Engineer: What is the target?

Analyst: An XRE-family transcriptional regulator from Desulfonatronovibrionaceae, or possibly one domain of it.

Engineer: The binder is an antibody Fv, and these are the starting sequences.

Target: MFKEVTGEQIRAARALLGWSQKRLAEETYMSQTPITRLERGIVDRVSTLKLVVQTLEEAGIEFVNRPDGTLGVHLLPDRNDSDKQLTENDQHLT

Binder: VH: QVQLVQSGAEVKKPGASVKVSCKASGYTSTSNVIHWVRQAPGQGLEWIGKINPKTGKTHFNQKFEDRATLTVDRSTSTVYMELSSLRSEDTAVYYCAKSGALLLDYWGQGTTVTVSS VL: DIQMTQSPSSLSASVGDRVTITCRTSGNVDGFLAWYQQKPGKAPKLLIYNEKNSPDAVPSRFSGSGSGTDYTLTISSLQPEDFATYYCQHNLNSPPTFGGGTKVEIK

Co-folded model of the target and the binder:
Amino acid sequence: MFKEVTGEQIRAARALLGWSQKRLAEETYMSQTPITRLERGIVDRVSTLKLVVQTLEEAGIEFVNRPDGTLGVHLLPDRNDSDKQLTENDQHLT
Amino acid sequence: QVQLVQSGAEVKKPGASVKVSCKASGYTSTSNVIHWVRQAPGQGLEWIGKINPKTGKTHFNQKFEDRATLTVDRSTSTVYMELSSLRSEDTAVYYCAKSGALLLDYWGQGTTVTVSS
Amino acid sequence: DIQMTQSPSSLSASVGDRVTITCRTSGNVDGFLAWYQQKPGKAPKLLIYNEKNSPDAVPSRFSGSGSGTDYTLTISSLQPEDFATYYCQHNLNSPPTFGGGTKVEIK
Repeated sequence: MFKEVTGEQIRAARALLGWSQKRLAEETYMSQTPITRLERGIVDRVSTLKLVVQTLEEAGIEFVNRPDGTLGVHLLPDRNDSDKQLTENDQHLT
Repeated sequence: QVQLVQSGAEVKKPGASVKVSCKASGYTSTSNVIHWVRQAPGQGLEWIGKINPKTGKTHFNQKFEDRATLTVDRSTSTVYMELSSLRSEDTAVYYCAKSGALLLDYWGQGTTVTVSS
Repeated sequence: DIQMTQSPSSLSASVGDRVTITCRTSGNVDGFLAWYQQKPGKAPKLLIYNEKNSPDAVPSRFSGSGSGTDYTLTISSLQPEDFATYYCQHNLNSPPTFGGGTKVEIK
């Protein structure tokens, strides 16, 4: 998933959150230069891409990379039923 | 300034449940994932799970998935961790911590939970 | 999941000594390794992030280094207030994991 996230998707995600590049750099504990480069499609380190993508996901972003080539960025809503538990565990019942 | 304030110490019997609160204040970040970490006496740090208060999404250490529940009350900026079917080995200090840049950069003061018959 | 192996599990040293603590990971964490300091009765405190960076309030005698699977925390001149347990942690993948800790005792 992170491997396929594009610079345009990162820029779009940042825009959905209302964040400047400076704000994203602050939220990732980086300088602004790596952010600017990632948004231009330049991946110097895969780990930098992973950190930026995961930071955006923690802020409520969902990236969509479908097999048919569809690319998307969603801002997930605040939960109306905020005490409900949603799990991302890969716990198997089978 | 960021503060995470936890509820007070608990003494429980085996088989009971405990619910620990963690109230966040003092910052404006929209990404406020809260992690729970415990530390048994004389032992290291053990990650329990996390909750995204914005989306309600949770993720657990597999060891705790069947006994732990994380919830949020957004009106009070409070996250709750409930651990059921308590055993003596659950005796520990339970910490909440805020994620920033996927780091645990701010920690609550800890809540001592003692499980004894 | 990535396993974190810290060594030594404990050490004793004198004020002024150089102390080195190591953390070995079972897989490449690509520099996404943090160090925490925990004093008795207190919550852990972030000391080093992304292998070598530190928050502004952390004394300069604390430094981190390493890459890939091998990381070190160095205290260049041990002070009495550095008596604590130190933990490494990776945060590249979920769930995060902690090392077993290194207890530093002052002689």

Where is the site?

Analyst: It spans helical residues such as E27, S47, L51 and E58, and loop residues such as Y29, R45, D78 and R79. Target residues carry no prefix, H: and L: mark the binder's heavy and light chains, and numbering runs sequentially along each chain. All structures and binding outcomes here are computed predictions, not measurements.

Engineer: In the first round, how does H:L102V/L:F32L look for binding?

Analyst: Poor; predicted binding deteriorates. H:L102 in CDR-H3 lies against L51, Q54 and E58, whereas valine only grazes L51 and Q54. In CDR-L1, leucine keeps L:F32's contact with S47 but loses L51. Thinner coverage of hydrophobic L51 may be the cost, though neither replacement is isolated.

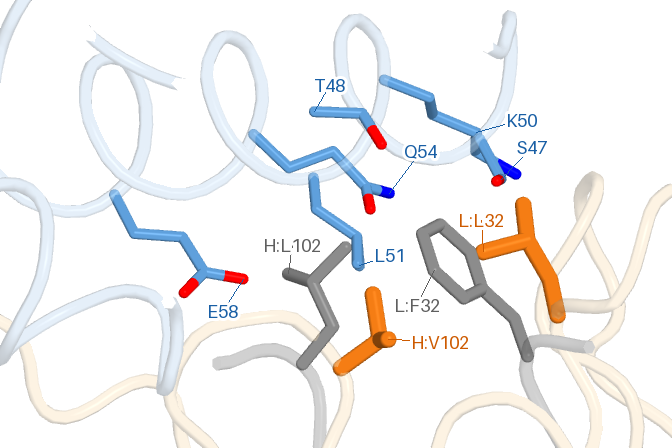
L:F32L and H:L102V near S47, L51, Q54 and E58, with old side chains gray, new ones orange and target residues blue. Only one of the repeated predictions is pictured each time, with dashes for its possible hydrogen bonds; the text goes by what most predictions agree on, which may be fewer bonds.

Engineer: Which direction does affinity move with H:G56D/H:L102R?

Analyst: Sharply downward, by prediction. H:G56 in CDR-H2 starts out brushing R79 and L86, but the variant has no reliable pose to compare. Arginine beside greasy L51 could be unfavorable, as could aspartate near the target's acidic loop.

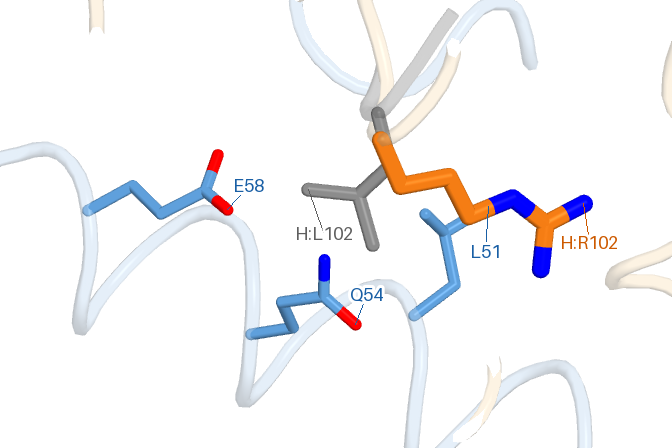
H:L102R with target L51, Q54 and E58.

Engineer: Could H:T55Y cost the binder some grip?

Analyst: Yes, the predicted grip loosens. H:T55 in CDR-H2 rests on L76, and with tyrosine the complex cannot be placed with confidence. The ring may be too bulky there.

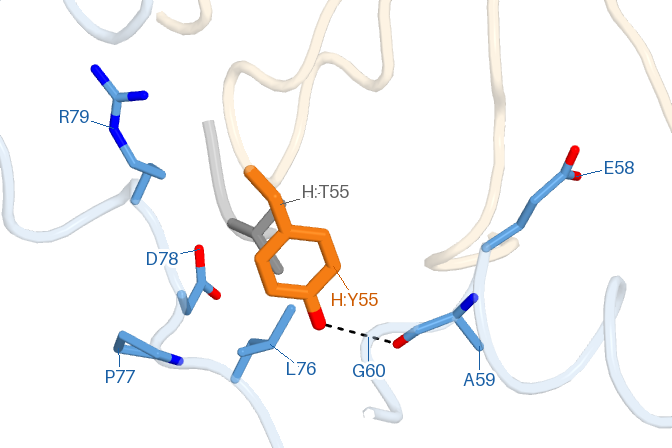
H:T55Y with target E58 to G60 and L76 to R79.

Engineer: Claim: H:T30S/H:G56A/H:H59F and the running best bind about equally. True or false?

Analyst: True, as modelled. Position H:30 in CDR-H1 loses its faint touch on W19 and R23, while H:A56 settles against L86. Phenylalanine gives up the hydrogen bond from H:H59, in CDR-H2, to N89. The pose shifts, and gains and losses may cancel. The starting design remains the running best.

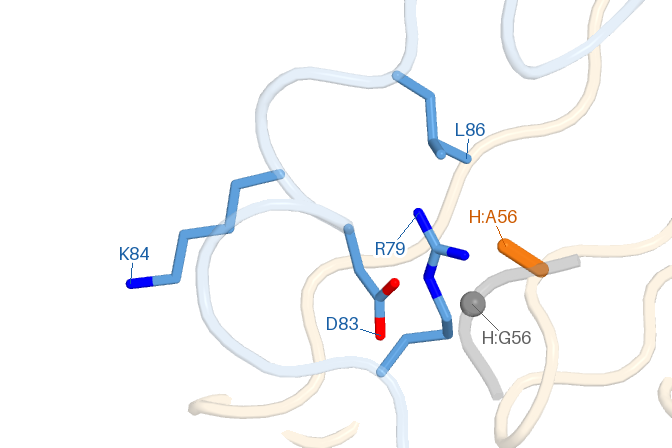
H:G56A with target R79, D83, K84 and L86.

Engineer: Does H:T30D/H:S31N/H:G56I reduce affinity?

Analyst: No, predicted affinity stays about level. H:D30 only skims E58 and A59. H:S31 contacts A59 and hydrogen-bonds to E58's backbone; asparagine instead meets W19 and bonds to E27. H:I56 leans on R79 and D81, so that position apparently has room for bulk. None of this is kept.

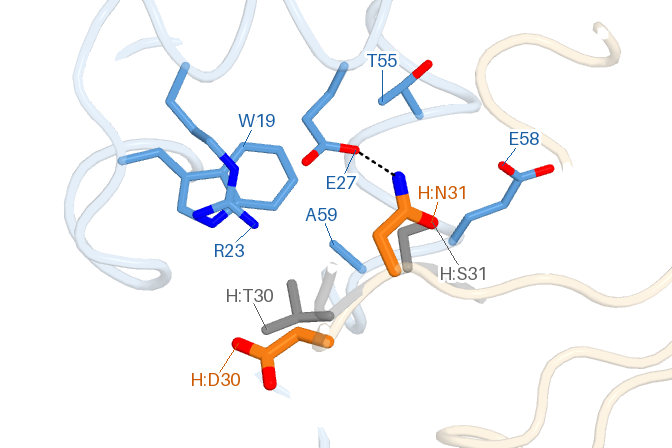
H:S31N and H:T30D with target W19, R23, E27, E58 and A59.

Engineer: Would H:T30V/H:K50S/L:Y49H hurt the grip?

Analyst: Yes, it is predicted to weaken binding greatly, and no dependable pose emerges. H:T30 and CDR-H2's H:K50 hardly reach the target, while framework residue L:Y49 rests against Y29. Disturbing that aromatic pairing, or removing a positive charge near E58, could contribute.

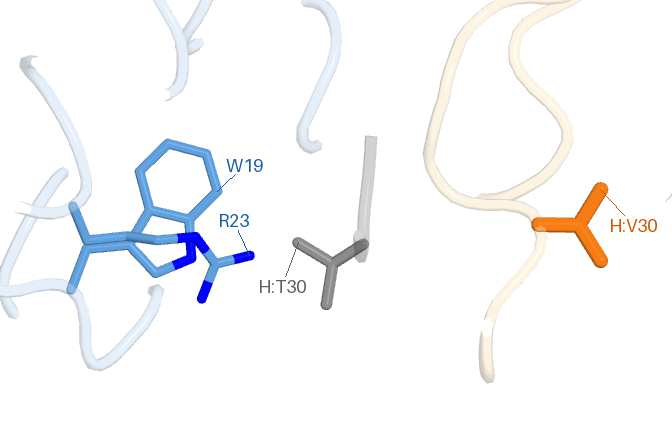
H:T30V near target W19 and R23, with the variant laid onto the earlier design's pose.

Engineer: How does H:S29T/L:D30F look for binding?

Analyst: Very poor; predicted binding drops steeply and the pose is uncertain. H:S29 in CDR-H1 merely brushes R23, but L:D30 in CDR-L1 forms a salt bridge with R45 and a hydrogen bond to S47. Phenylalanine's side chain can supply neither, making it the likelier cause.

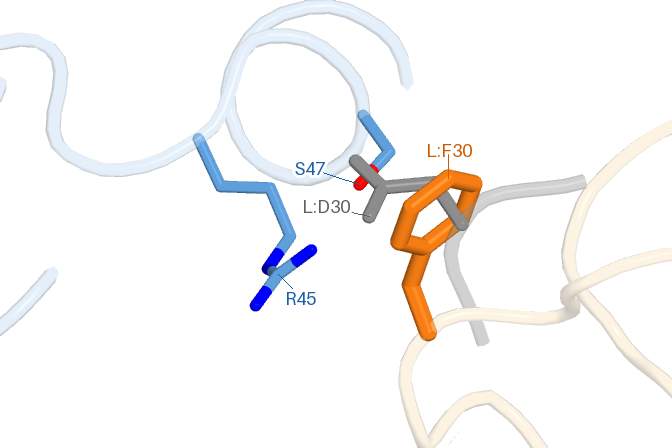
L:D30F with target R45 and S47.

Engineer: Which way does affinity move with H:G56D/L:Y49V/L:L92F?

Analyst: Downward in the prediction, again without a trustworthy pose. Valine removes the ring that meets Y29, and phenylalanine enlarges CDR-L3's L:L92, which sits against S47 and K50. H:G56D and a replacement of L:Y49 each recur in an unfavorable round, but never alone.

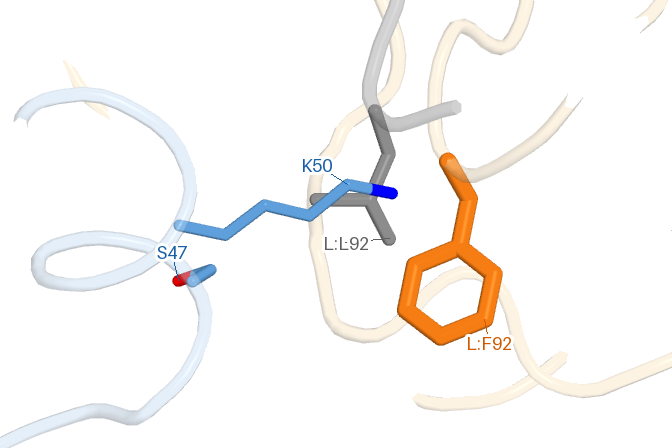
L:L92F with target S47 and K50.

Engineer: Could H:G100R cost the binder some grip?

Analyst: No, the predicted grip tightens. Glycine in CDR-H3 scarcely reaches E27 and Y29. Arginine lies along both and hydrogen-bonds to Y29 and the backbone of E26. A long, positive hydrogen-bond donor plausibly suits this acidic, aromatic patch, outweighing the packing that framework H:R74 loses on R79. This becomes the running best.

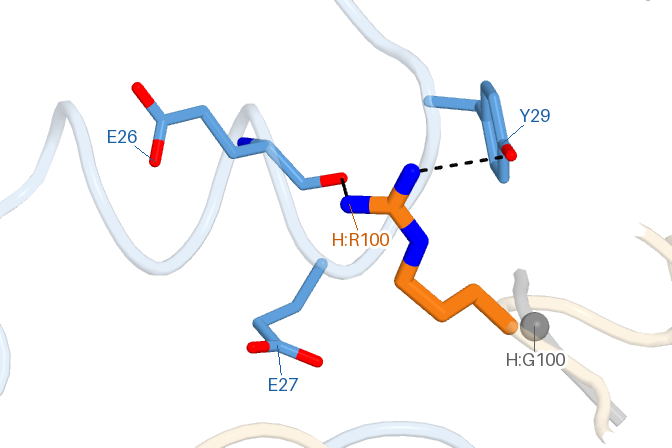
H:G100R with target E26, E27 and Y29.

Engineer: Claim: H:N52L/H:H59Q and the running best bind about equally. True or false?

Analyst: True, by prediction. H:N52 in CDR-H2 trades its hydrogen bond to E58's backbone for leucine packing on E58, apparently an even exchange. In this design, neither histidine nor glutamine at H:59 holds a steady contact. The running best stands.

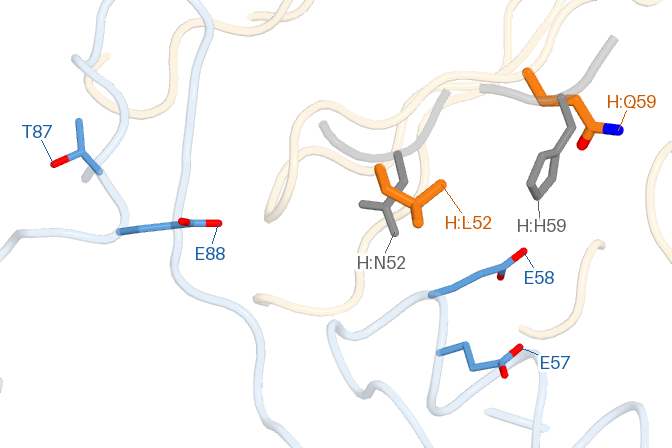
H:N52L and H:H59Q with target E57, E58, T87 and E88.

Engineer: Does H:S29R/H:H59D/H:A101P reduce affinity?

Analyst: Yes, predicted affinity falls a long way. H:R29 brings a positive charge close to R23, and H:D59 finds no stable partner. In CDR-H3, H:A101 sits on T28 and L51, whereas proline meets T55 and E58 in a shifted pose, and H:D105 loses its packing on Y29. Repulsion and a reshaped loop are both plausible causes.

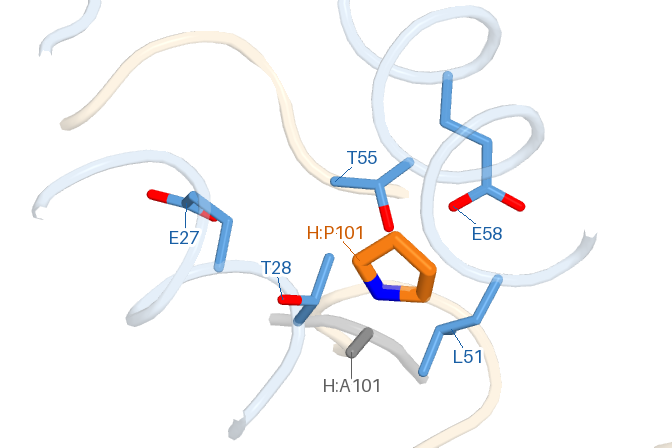
H:A101P with target E27, T28, L51, T55 and E58.

Engineer: Would H:S31N/H:K57R/L:F32Y hurt the grip?

Analyst: No, predicted binding holds steady. H:N31 gains contact with A59, while arginine loses the contact CDR-H2's H:K57 has with L86. L:Y32 keeps S47 and L51 and adds a hydrogen bond to T48, but lacks phenylalanine's packing on M30 and R45. The running best is unchanged.

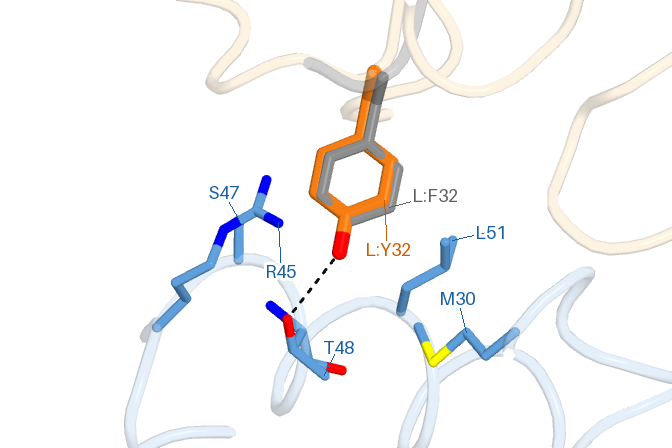
L:F32Y with target M30, R45, S47, T48 and L51.

Engineer: How does L:F32Y/L:E51A look for binding?

Analyst: Promising; predicted binding improves. This time tyrosine hydrogen-bonds to both R45 and T48 while packing against R45, S47 and L51, so its hydroxyl seems to suit the polar rim of that patch. Position L:51 in CDR-L2 has no steady contact before or after. Since tyrosine's previous round is level, an indirect effect of alanine remains possible. Both join the running best.

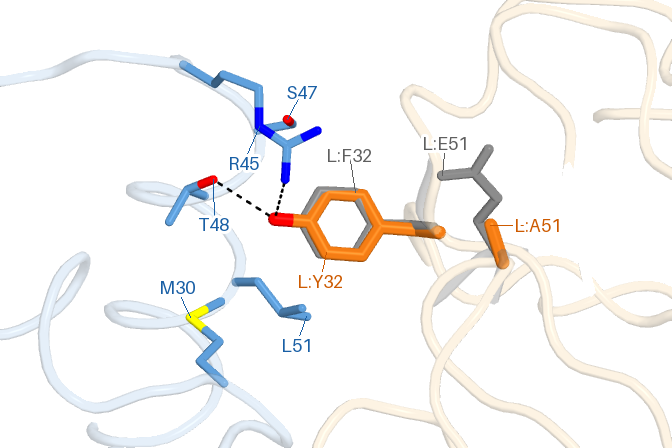
L:F32Y and L:E51A with target M30, R45, S47, T48 and L51.

Engineer: Which direction does affinity move with H:S31G/L:N50D?

Analyst: Downward, as computed. H:31 is marginal either way, grazing E27 before and E58 after. L:N50 in CDR-L2 hydrogen-bonds to Y29's backbone, and aspartate swaps that for a salt bridge with R45. The backbone bond may be worth more, or glycine may loosen CDR-H1. With other contacts gained too, the decline is not clearly explained.

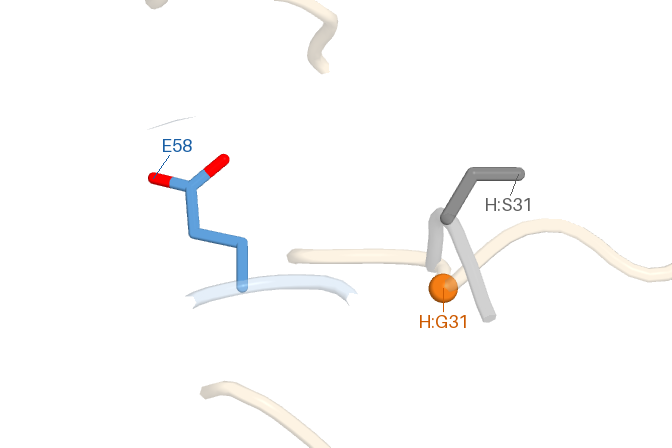
H:S31G near target E58, with the old binder laid onto the new pose.

Engineer: Could H:L102G/L:N93G/L:P95A cost the binder some grip?

Analyst: No, the modelled grip tightens. By now H:L102 packs only on Q54, which glycine just brushes. In CDR-L3, L:G93 newly grazes Q54, and L:95 has no steady contact either way. Elsewhere, L:Y32 gains packing on M30 and T48, and H:S31 on A59. Trimmed, more flexible loops may let their neighbors seat better, though no single replacement can be credited. All three enter the running best.

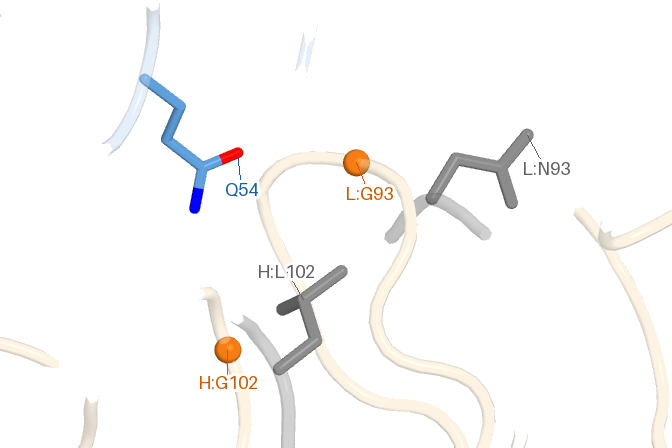
H:L102G and L:N93G with target Q54.

Engineer: Claim: H:K54V/H:D105V and the running best bind about equally. True or false?

Analyst: False; the variant is predicted to bind far worse. H:K54 in CDR-H2 lies across A59 and G60, forms a salt bridge with D78 and shares a backbone hydrogen bond with R79. Valine merely packs on D78. H:V105 loses aspartate's hydrogen bond to Y29, and as the pose shifts H:R100 loses its own, despite gaining a salt bridge with E27. Both positions probably rely on their polar groups.

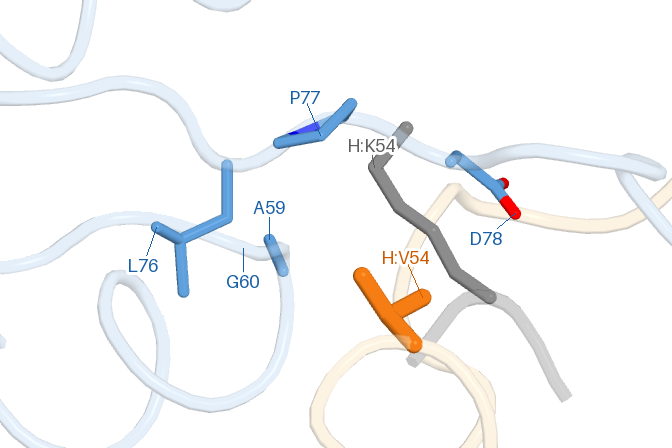
H:K54V with target A59, G60, L76, P77 and D78.

Engineer: Which design is best overall?

Analyst: The one carrying H:G100R/H:L102G/L:F32Y/L:E51A/L:N93G/L:P95A. It is predicted to bind far better than the start, with a confidently modelled interface.

Final design: VH: QVQLVQSGAEVKKPGASVKVSCKASGYTSTSNVIHWVRQAPGQGLEWIGKINPKTGKTHFNQKFEDRATLTVDRSTSTVYMELSSLRSEDTAVYYCAKSRAGLLDYWGQGTTVTVSS VL: DIQMTQSPSSLSASVGDRVTITCRTSGNVDGYLAWYQQKPGKAPKLLIYNAKNSPDAVPSRFSGSGSGTDYTLTISSLQPEDFATYYCQHNLGSAPTFGGGTKVEIK

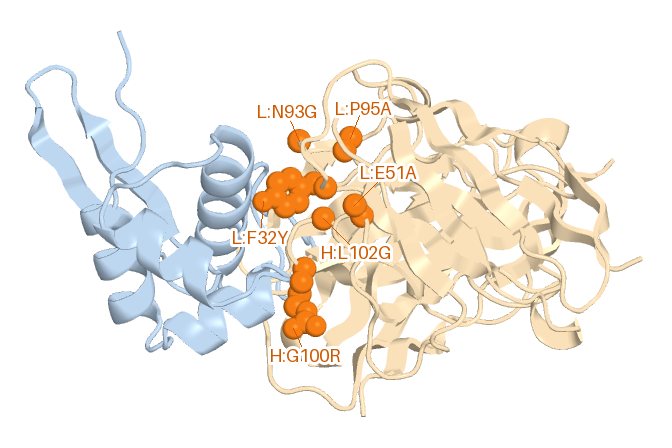
The whole final complex, with the target pale blue, the binder pale orange and side chains that differ from the start as orange spheres.

Engineer: What does this target want from a binder?

Analyst: The predictions favor surrounding Y29, with packing from L:Y49 and H:L103, hydrogen bonds from H:R100 and H:D105, and an amide at L:50 for its backbone. Arginine at H:100 is the one gain traced to a single replacement. Around R45, S47, T48 and L51, they favor aspartate at L:30, an aromatic ring with a hydroxyl at L:32, and leucine at L:92. Near D78 and R79, they favor lysine at H:54, supported by H:R74, while H:V33 and H:N52 meet E58. Small residues at H:101 and H:102 suit the final design.

They disfavor tyrosine at H:55. Less certainly, because the replacements come in groups, they disfavor hydrophobic substitutes for L:D30, H:K54 or H:D105, losing L:Y49, positive charge beside R23 or L51, aspartate at H:56 and proline at H:101.